Q: The target is an HD domain-containing protein from Hyphomicrobiales: MLHRAAKIAEQAHSGQKEKTGRPYIEHLRRVADSVETLDEKTVAYLHDVVEKGEGWSLERLKQAGFSSSVIAAVDALTKRMDESEEGSILRAASNELALPVKIADLRDNLWQAHQAGIAPDRYETGLSILSDVIARGGHSV

The starting minibinder is: SIARNFRLFFKPPMKNPKLLLEHLRSFKKHGKITEEIKEILKENLEYFKKELDPEDFEEYKEIAS

Backbone model:
Amino acid sequence: MLHRAAKIAEQAHSGQKEKTGRPYIEHLRRVADSVETLDEKTVAYLHDVVEKGEGWSLERLKQAGFSSSVIAAVDALTKRMDESEEGSILRAASNELALPVKIADLRDNLWQAHQAGIAPDRYETGLSILSDVIARGGHSV
Amino acid sequence: SIARNFRLFFKPPMKNPKLLLEHLRSFKKHGKITEEIKEILKENLEYFKKELDPEDFEEYKEIAS
Repeated sequence: MLHRAAKIAEQAHSGQKEKTGRPYIEHLRRVADSVETLDEKTVAYLHDVVEKGEGWSLERLKQAGFSSSVIAAVDALTKRMDESEEGSILRAASNELALPVKIADLRDNLWQAHQAGIAPDRYETGLSILSDVIARGGHSV
Repeated sequence: SIARNFRLFFKPPMKNPKLLLEHLRSFKKHGKITEEIKEILKENLEYFKKELDPEDFEEYKEIAS
């Protein structure tokens, strides 16, 4: 499943760029490399495919054979209409599989912002929200 | 685990020691400085000694002790 997730991500994000101007897949590879389990790495590759990948949906990921836990984590990482930035971060934090991926994603975006001369504040704030949730003993559900 | 998620904040490429100290203060406030987290802090003493001003580094050492 990990190899399938990586191939889907490569195809779905073809031609897309990260903040540094490099291929978007490089962002996904760094996020996947920074997390530990096969499921976490799988979610890392897929975490933006519904939001940024043309023709992908949670249903299509199910049809591709991904587990319900992977799909739930991707859902938790997919921003919803009218959801605040803080709301989307808190929703990701409530999912045990999504949480480490969200930390890694925000850290990589912070690194990219520094490389590109973009203000880091958004990503620093997001990491502080996650740190506080973890410190309060919040569970990934 | 809590320590595993905490360790993710220490992974390169992020090099913002003041932000990391703010995270530590939050963990301490909620009683979450576990022995495993103290070991992570001790592993990074030389980095934080170089990057924090002396007052902040004394706080870091106290949390790690």

A: All structures and binding effects here are computational predictions, not experimental measurements.

Q: In the binder's first helix, Asn5 grazes target Leu99, Pro100, Ile103 and Ile134, while Phe9 rests against Ile103, Leu127, Leu130, Ser131 and Ile134. Is Asn5Gln/Phe9Tyr harmful or helpful?

A: Very harmful, the predictions suggest, so the parent sequence stays. No reliable bound structure emerges. Tyrosine's hydroxyl may suit that largely nonpolar patch poorly, but the two mutations cannot be separated.

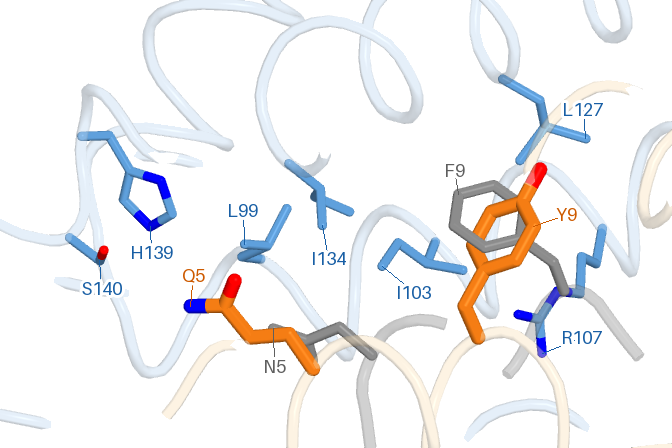
Phe9Tyr and Asn5Gln near target Leu99, Ile103, Leu127 and Ile134, with old side chains gray, new ones orange and target residues blue. The close-ups each come from a single predicted structure, whose polar contacts are dashed; the text goes by what most predictions agree on, which may be fewer bonds.

Q: Binder Leu8 contacts target Pro100 and Ile103, and Pro13, in the following loop, meets target Trp111. Is Leu8Trp/Pro13Ile deleterious to binding?

A: Yes, it is predicted to be severely deleterious and is dropped. The modelled complex is too uncertain to interpret, though tryptophan's bulk or the loss of proline's rigidity could be responsible.

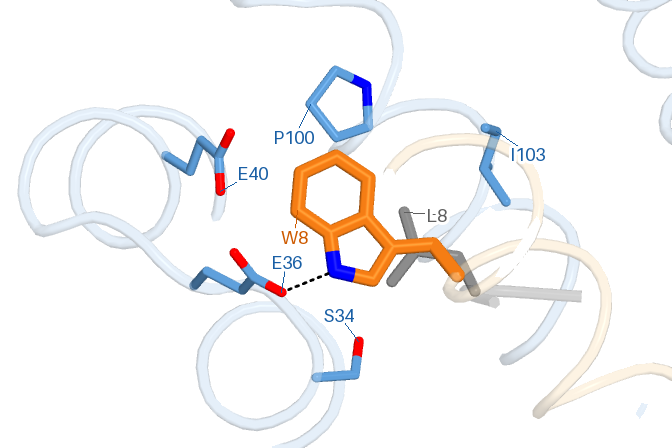
Leu8Trp near target Glu36, Pro100 and Ile103.

Q: Pro12 in the binder's loop only brushes target Arg107. Would you keep Pro12Phe or drop it?

A: Either way; predicted binding hardly shifts, and the parent sequence stands. Phenylalanine also just brushes Arg107, so its ring apparently adds little.

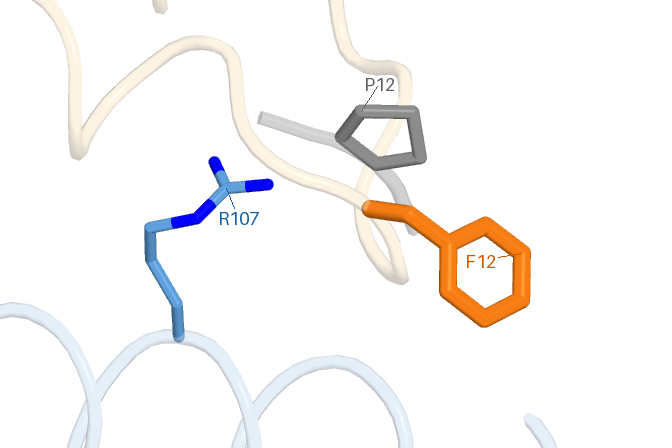
Pro12Phe beside target Arg107.

Q: Back to binder Phe9, on the patch around target Ile103 and Ile134. Does Phe9Leu give better affinity than the parent sequence has?

A: Yes, far better predicted affinity, and it is carried forward. Leu9 contacts target Ile103, Ser131 and Ile134, and its backbone hydrogen-bonds to Arg107. Binder Asn5 settles against target Leu99 and Ile103, although the loop loses contact with target Ser34 and Trp111. A smaller nonpolar side chain may let the helix seat better.

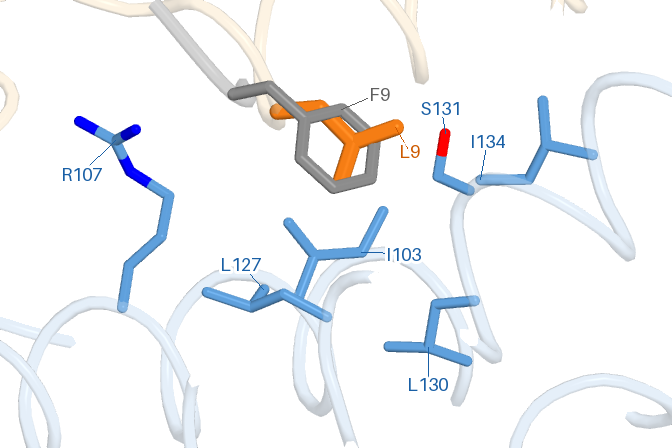
Phe9Leu among target Ile103, Arg107, Ser131 and Ile134.

Q: Leu9Val/Lys32Leu changes that leucine and binder Lys32, a loop residue that touches target Ala135 and hydrogen-bonds to its backbone. Should this variant go into affinity maturation?

A: No; it is predicted to undermine binding badly, and yields no trustworthy arrangement. Valine has less reach, and leucine cannot form side-chain hydrogen bonds, so either mutation could contribute.

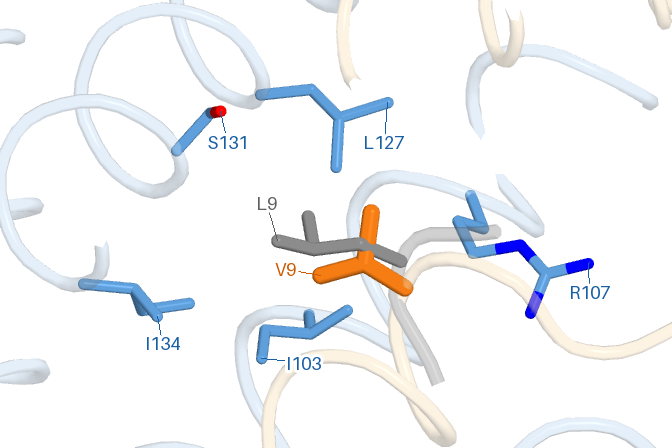
Leu9Val near target Ile103, Ser131 and Ile134.

Q: Binder Met14, in the loop, now only skims target Arg107, while Ser26, in the second helix, skims target Asp132 and Ala135. Is Met14Phe/Ser26Thr harmful or helpful?

A: Helpful, by prediction, and it becomes the parent sequence. Phe14 lies against target Arg107, Leu110 and Leu127, while Thr26 stays in light contact and binder His23 loses a hydrogen bond to target Ser131. The ring's added packing is a plausible reason, but neither mutation is isolated.

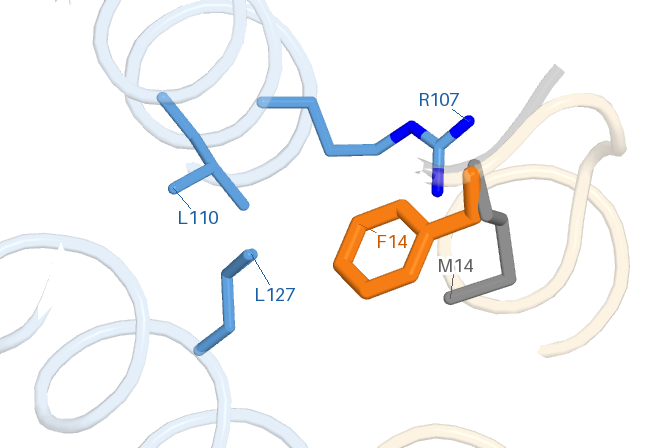
Met14Phe with target Arg107, Leu110 and Leu127.

Q: His23, in the binder's second helix, contacts target Leu127, Ser128 and Ser131, hydrogen-bonding to Ser128. Is His23Phe deleterious?

A: No, it is computed to be advantageous and is kept. Phe23 meets the same three residues without the hydrogen bond. A larger, nonpolar ring probably covers the surface beside Leu127 well enough to outweigh that loss.

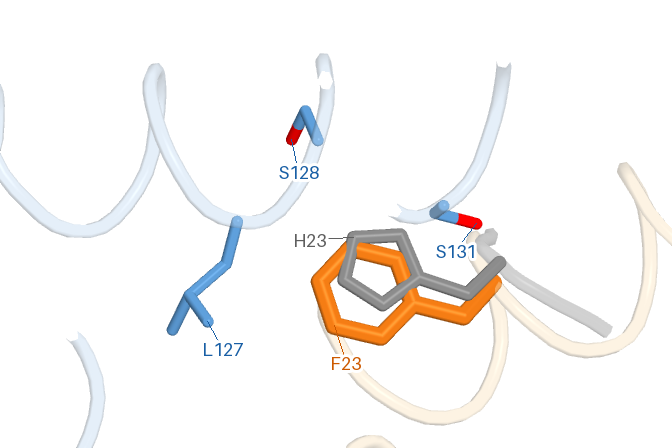
His23Phe with target Leu127, Ser128 and Ser131.

Q: Binder Asn5 now sits against target Leu99, Ile103 and Ile134, and the backbone of loop residue Lys11 hydrogen-bonds to target Arg107. Would you keep Asn5Met/Lys11Glu?

A: Drop it; predicted binding suffers. Met5 adds target Pro100 and Glu11 keeps the backbone bond, but binder Leu9 loses target Leu127. Methionine might displace the helix, or glutamate might be unwelcome near target Asp33 and Glu36.

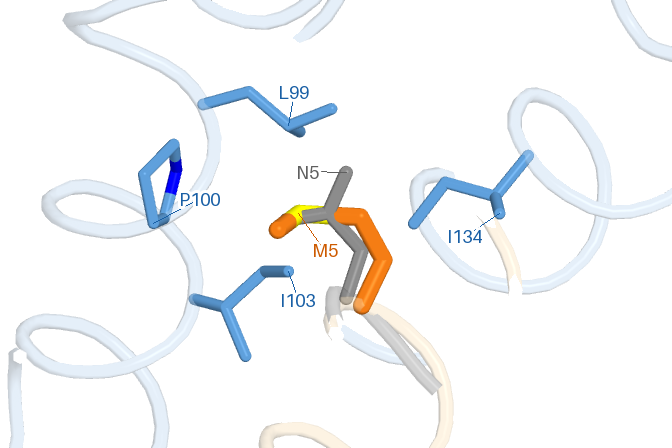
Asn5Met among target Leu99, Pro100, Ile103 and Ile134.

Q: In the binder's second helix, Phe23 covers target Leu127, Ser128 and Ser131, and His30 meets target Ala135 and Arg136. Does Phe23Met/His30Gln improve on the parent sequence's affinity?

A: No, predicted affinity is poorer. Gln30 keeps both neighbours, but Met23 retains only Ser131. Binder Phe14 and Thr26 also lose contacts, although Asn16 gains packing against target Glu124. Losing the ring's coverage may be the cost, though glutamine could share the blame.

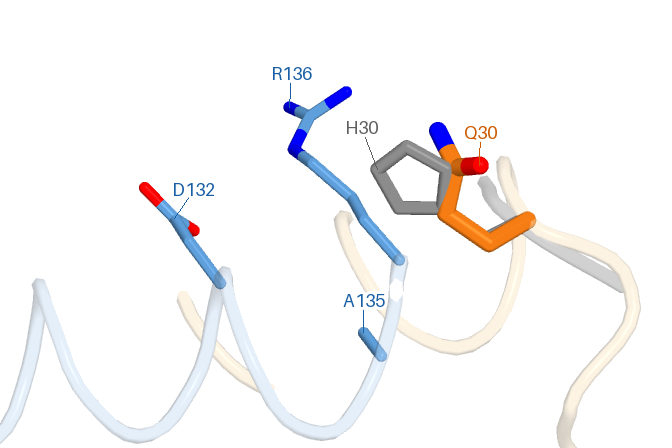
His30Gln near target Asp132, Ala135 and Arg136.

Q: Binder Pro13 now makes only glancing contact with target Arg107. Should Pro13Thr go into affinity maturation?

A: No; it is expected to weaken binding. Thr13 hydrogen-bonds to Arg107, and binder His30 to target Asp132, but binder Phe14 and Lys15 lose target Leu127 and His114, respectively. Proline may hold the loop in a shape that positions its neighbours.

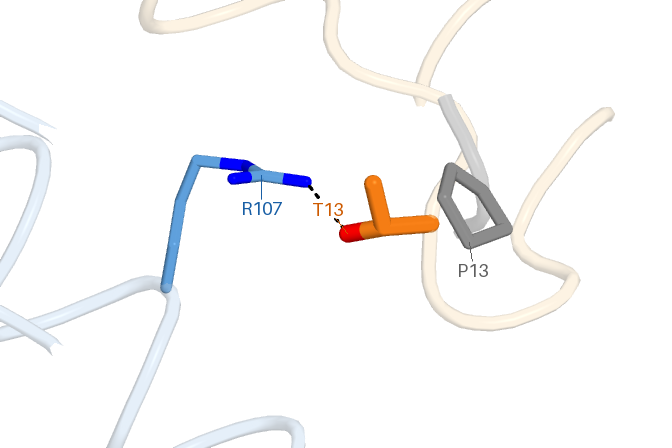
Pro13Thr beside target Arg107.

Q: Binder Leu8 still leans on target Pro100 and Ile103. Is Leu8Asp harmful or helpful?

A: Neither, according to the predictions, so leucine stays. Asp8 keeps Ile103 but brings its negative charge near target Glu36. Nearby contacts shift both ways, with binder Leu9 trading target Leu127 for Ile134, and this rearrangement may offset the repulsion.

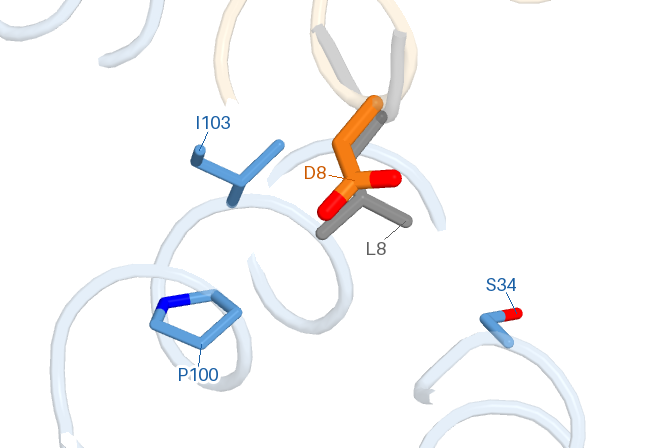
Leu8Asp near target Ser34, Pro100 and Ile103.

Q: Leu8Phe/Phe10Val replaces that same leucine along with binder Phe10, which ends the first helix and scarcely reaches target Arg107. Is it deleterious?

A: No, it is predicted to be advantageous, and both mutations are kept. Phe8 contacts target Glu36 as well as Pro100 and Ile103, while Val10 remains peripheral. Binder Leu9 gains target Ile134, Leu19 gains target Leu127, and Lys11 hydrogen-bonds to the backbone of target Ser34, though some first-helix contacts go. Broader coverage by Phe8 may help, but the credit belongs to the pair.

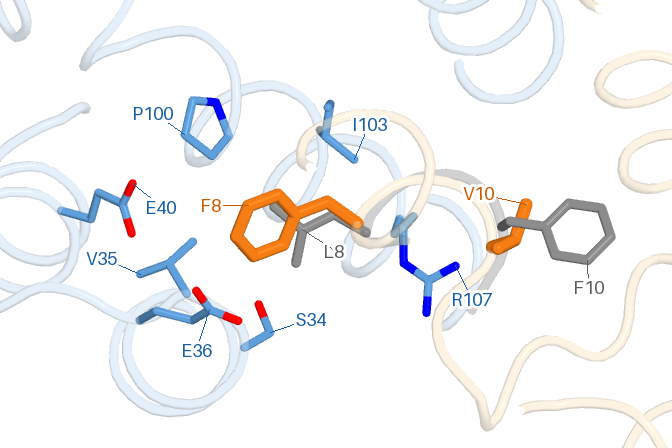
Leu8Phe and Phe10Val with target Glu36, Pro100, Ile103 and Arg107.

Q: Arg4, in the binder's first helix, forms salt bridges with target Glu36 and Glu40, and binder Thr26 now rests on target Asp132. Would you keep Arg4Lys/Thr26Ser?

A: Drop it; modelled binding suffers. Lys4 bridges only to Glu40, Ser26 makes just faint contact, and binder His30 loses its hydrogen bond to Asp132. Arginine's broad charged group and threonine's methyl may both matter.

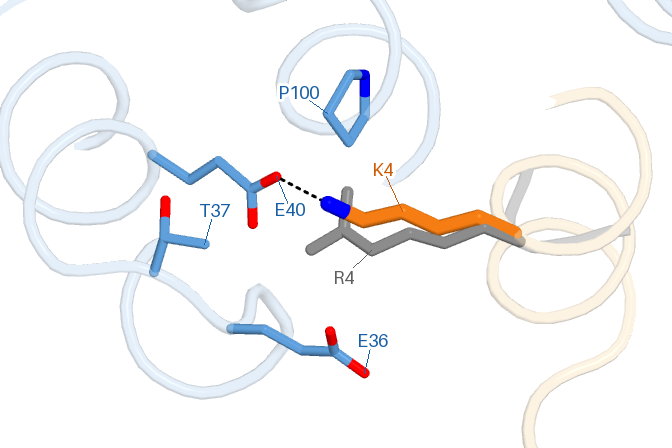
Arg4Lys near target Glu36 and Glu40.

Q: Binder Leu9 touches target Ile103, Ser131 and Ile134. Does Leu9Val alone give better affinity than the parent sequence has?

A: No, much poorer predicted affinity. Val9 keeps Ile103 and the backbone bond to target Arg107 but loses Ser131 and Ile134, and binder Phe14 comes off Arg107. As phenylalanine also fares worse than leucine, this site seems to need a particular size and shape.

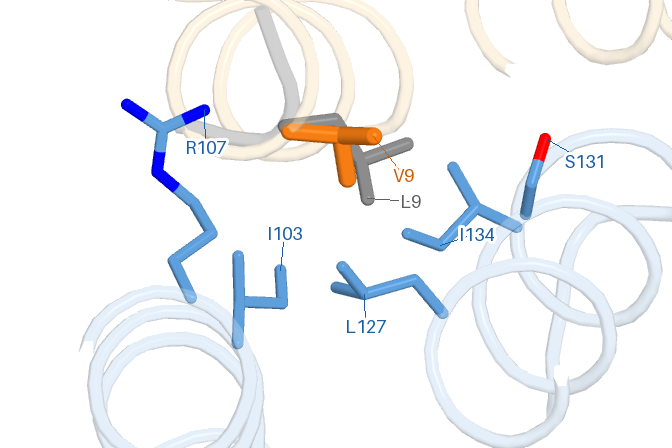
Leu9Val among target Ile103, Arg107, Ser131 and Ile134.

Q: Ile2, early in the binder's first helix, touches target Gly137, and Asn16 in its loop hydrogen-bonds to target Glu124. Should Ile2Tyr/Asn16Leu go into affinity maturation?

A: No; it seems to undermine computed binding. Tyr2 merely grazes target Ile134, and Leu16 exchanges the hydrogen bond for contact with target Leu110 and His114. The new packing presumably fails to repay what the pair gives up.

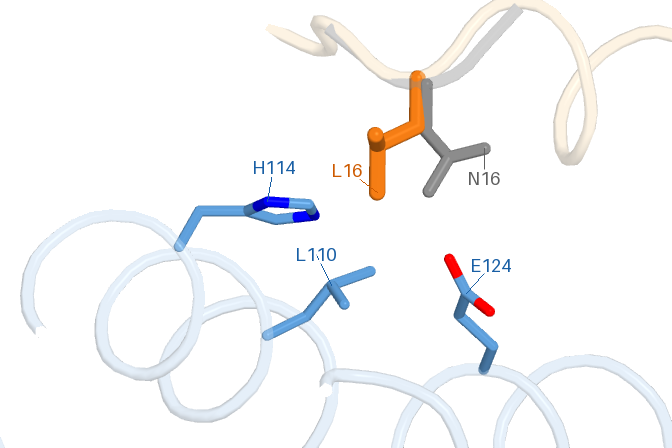
Asn16Leu with target Leu110, His114 and Glu124.

Q: Binder Lys11 hydrogen-bonds to the backbone of target Ser34 and, through its own backbone, to target Arg107. Is Lys11Arg harmful or helpful?

A: Neither, as modelled, so lysine stays. Arg11 keeps both bonds and adds a salt bridge to target Glu36. Competition from water may leave that bridge worth little.

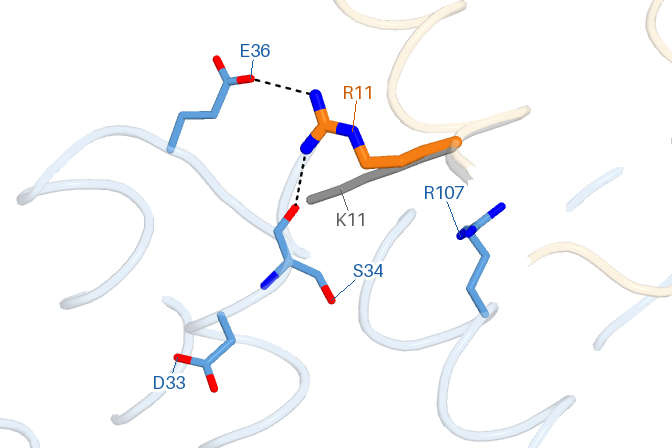
Lys11Arg near target Ser34, Glu36 and Arg107.

Q: Which design is best overall?

A: The one carrying Leu8Phe/Phe9Leu/Phe10Val/Met14Phe/His23Phe/Ser26Thr, which has a confidently modelled interface and is predicted to bind far better than the start: SIARNFRFLVKPPFKNPKLLLEFLRTFKKHGKITEEIKEILKENLEYFKKELDPEDFEEYKEIAS

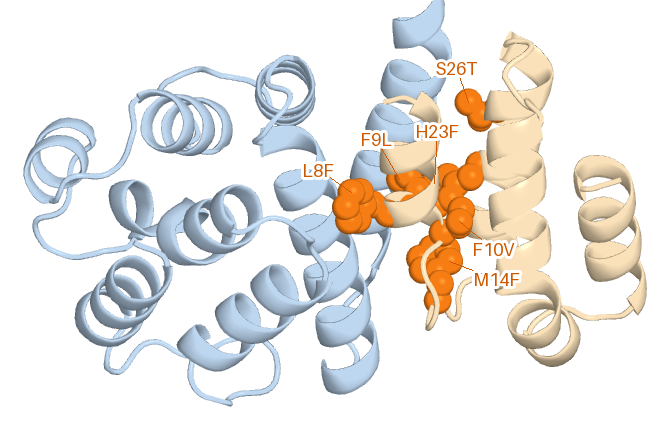
The final complex, with the target pale blue, the binder pale orange and side chains that differ from the start as orange spheres.

Q: What does this target want from a binder?

A: The predictions favor well-fitted nonpolar side chains over target Ile103, Leu127, Ser131 and Ile134. The clearest choices are leucine at binder position 9 and phenylalanine at 23. Phe8 with Val10, and Phe14 with Thr26, are favored as pairs, although position 8 also tolerates aspartate.

Around that core, the favored binder keeps Arg4 at target Glu36 and Glu40, Asn16 at target Glu124, and Phe27, His30 and Lys32 around target Ala135. Its loop keeps Pro13 and offers backbone hydrogen bonds to target Arg107.

The predictions argue against valine or an aromatic ring at position 9, and against replacing Pro13. An extra hydrogen bond or salt bridge does not by itself promise better predicted binding, especially when it costs packing nearby.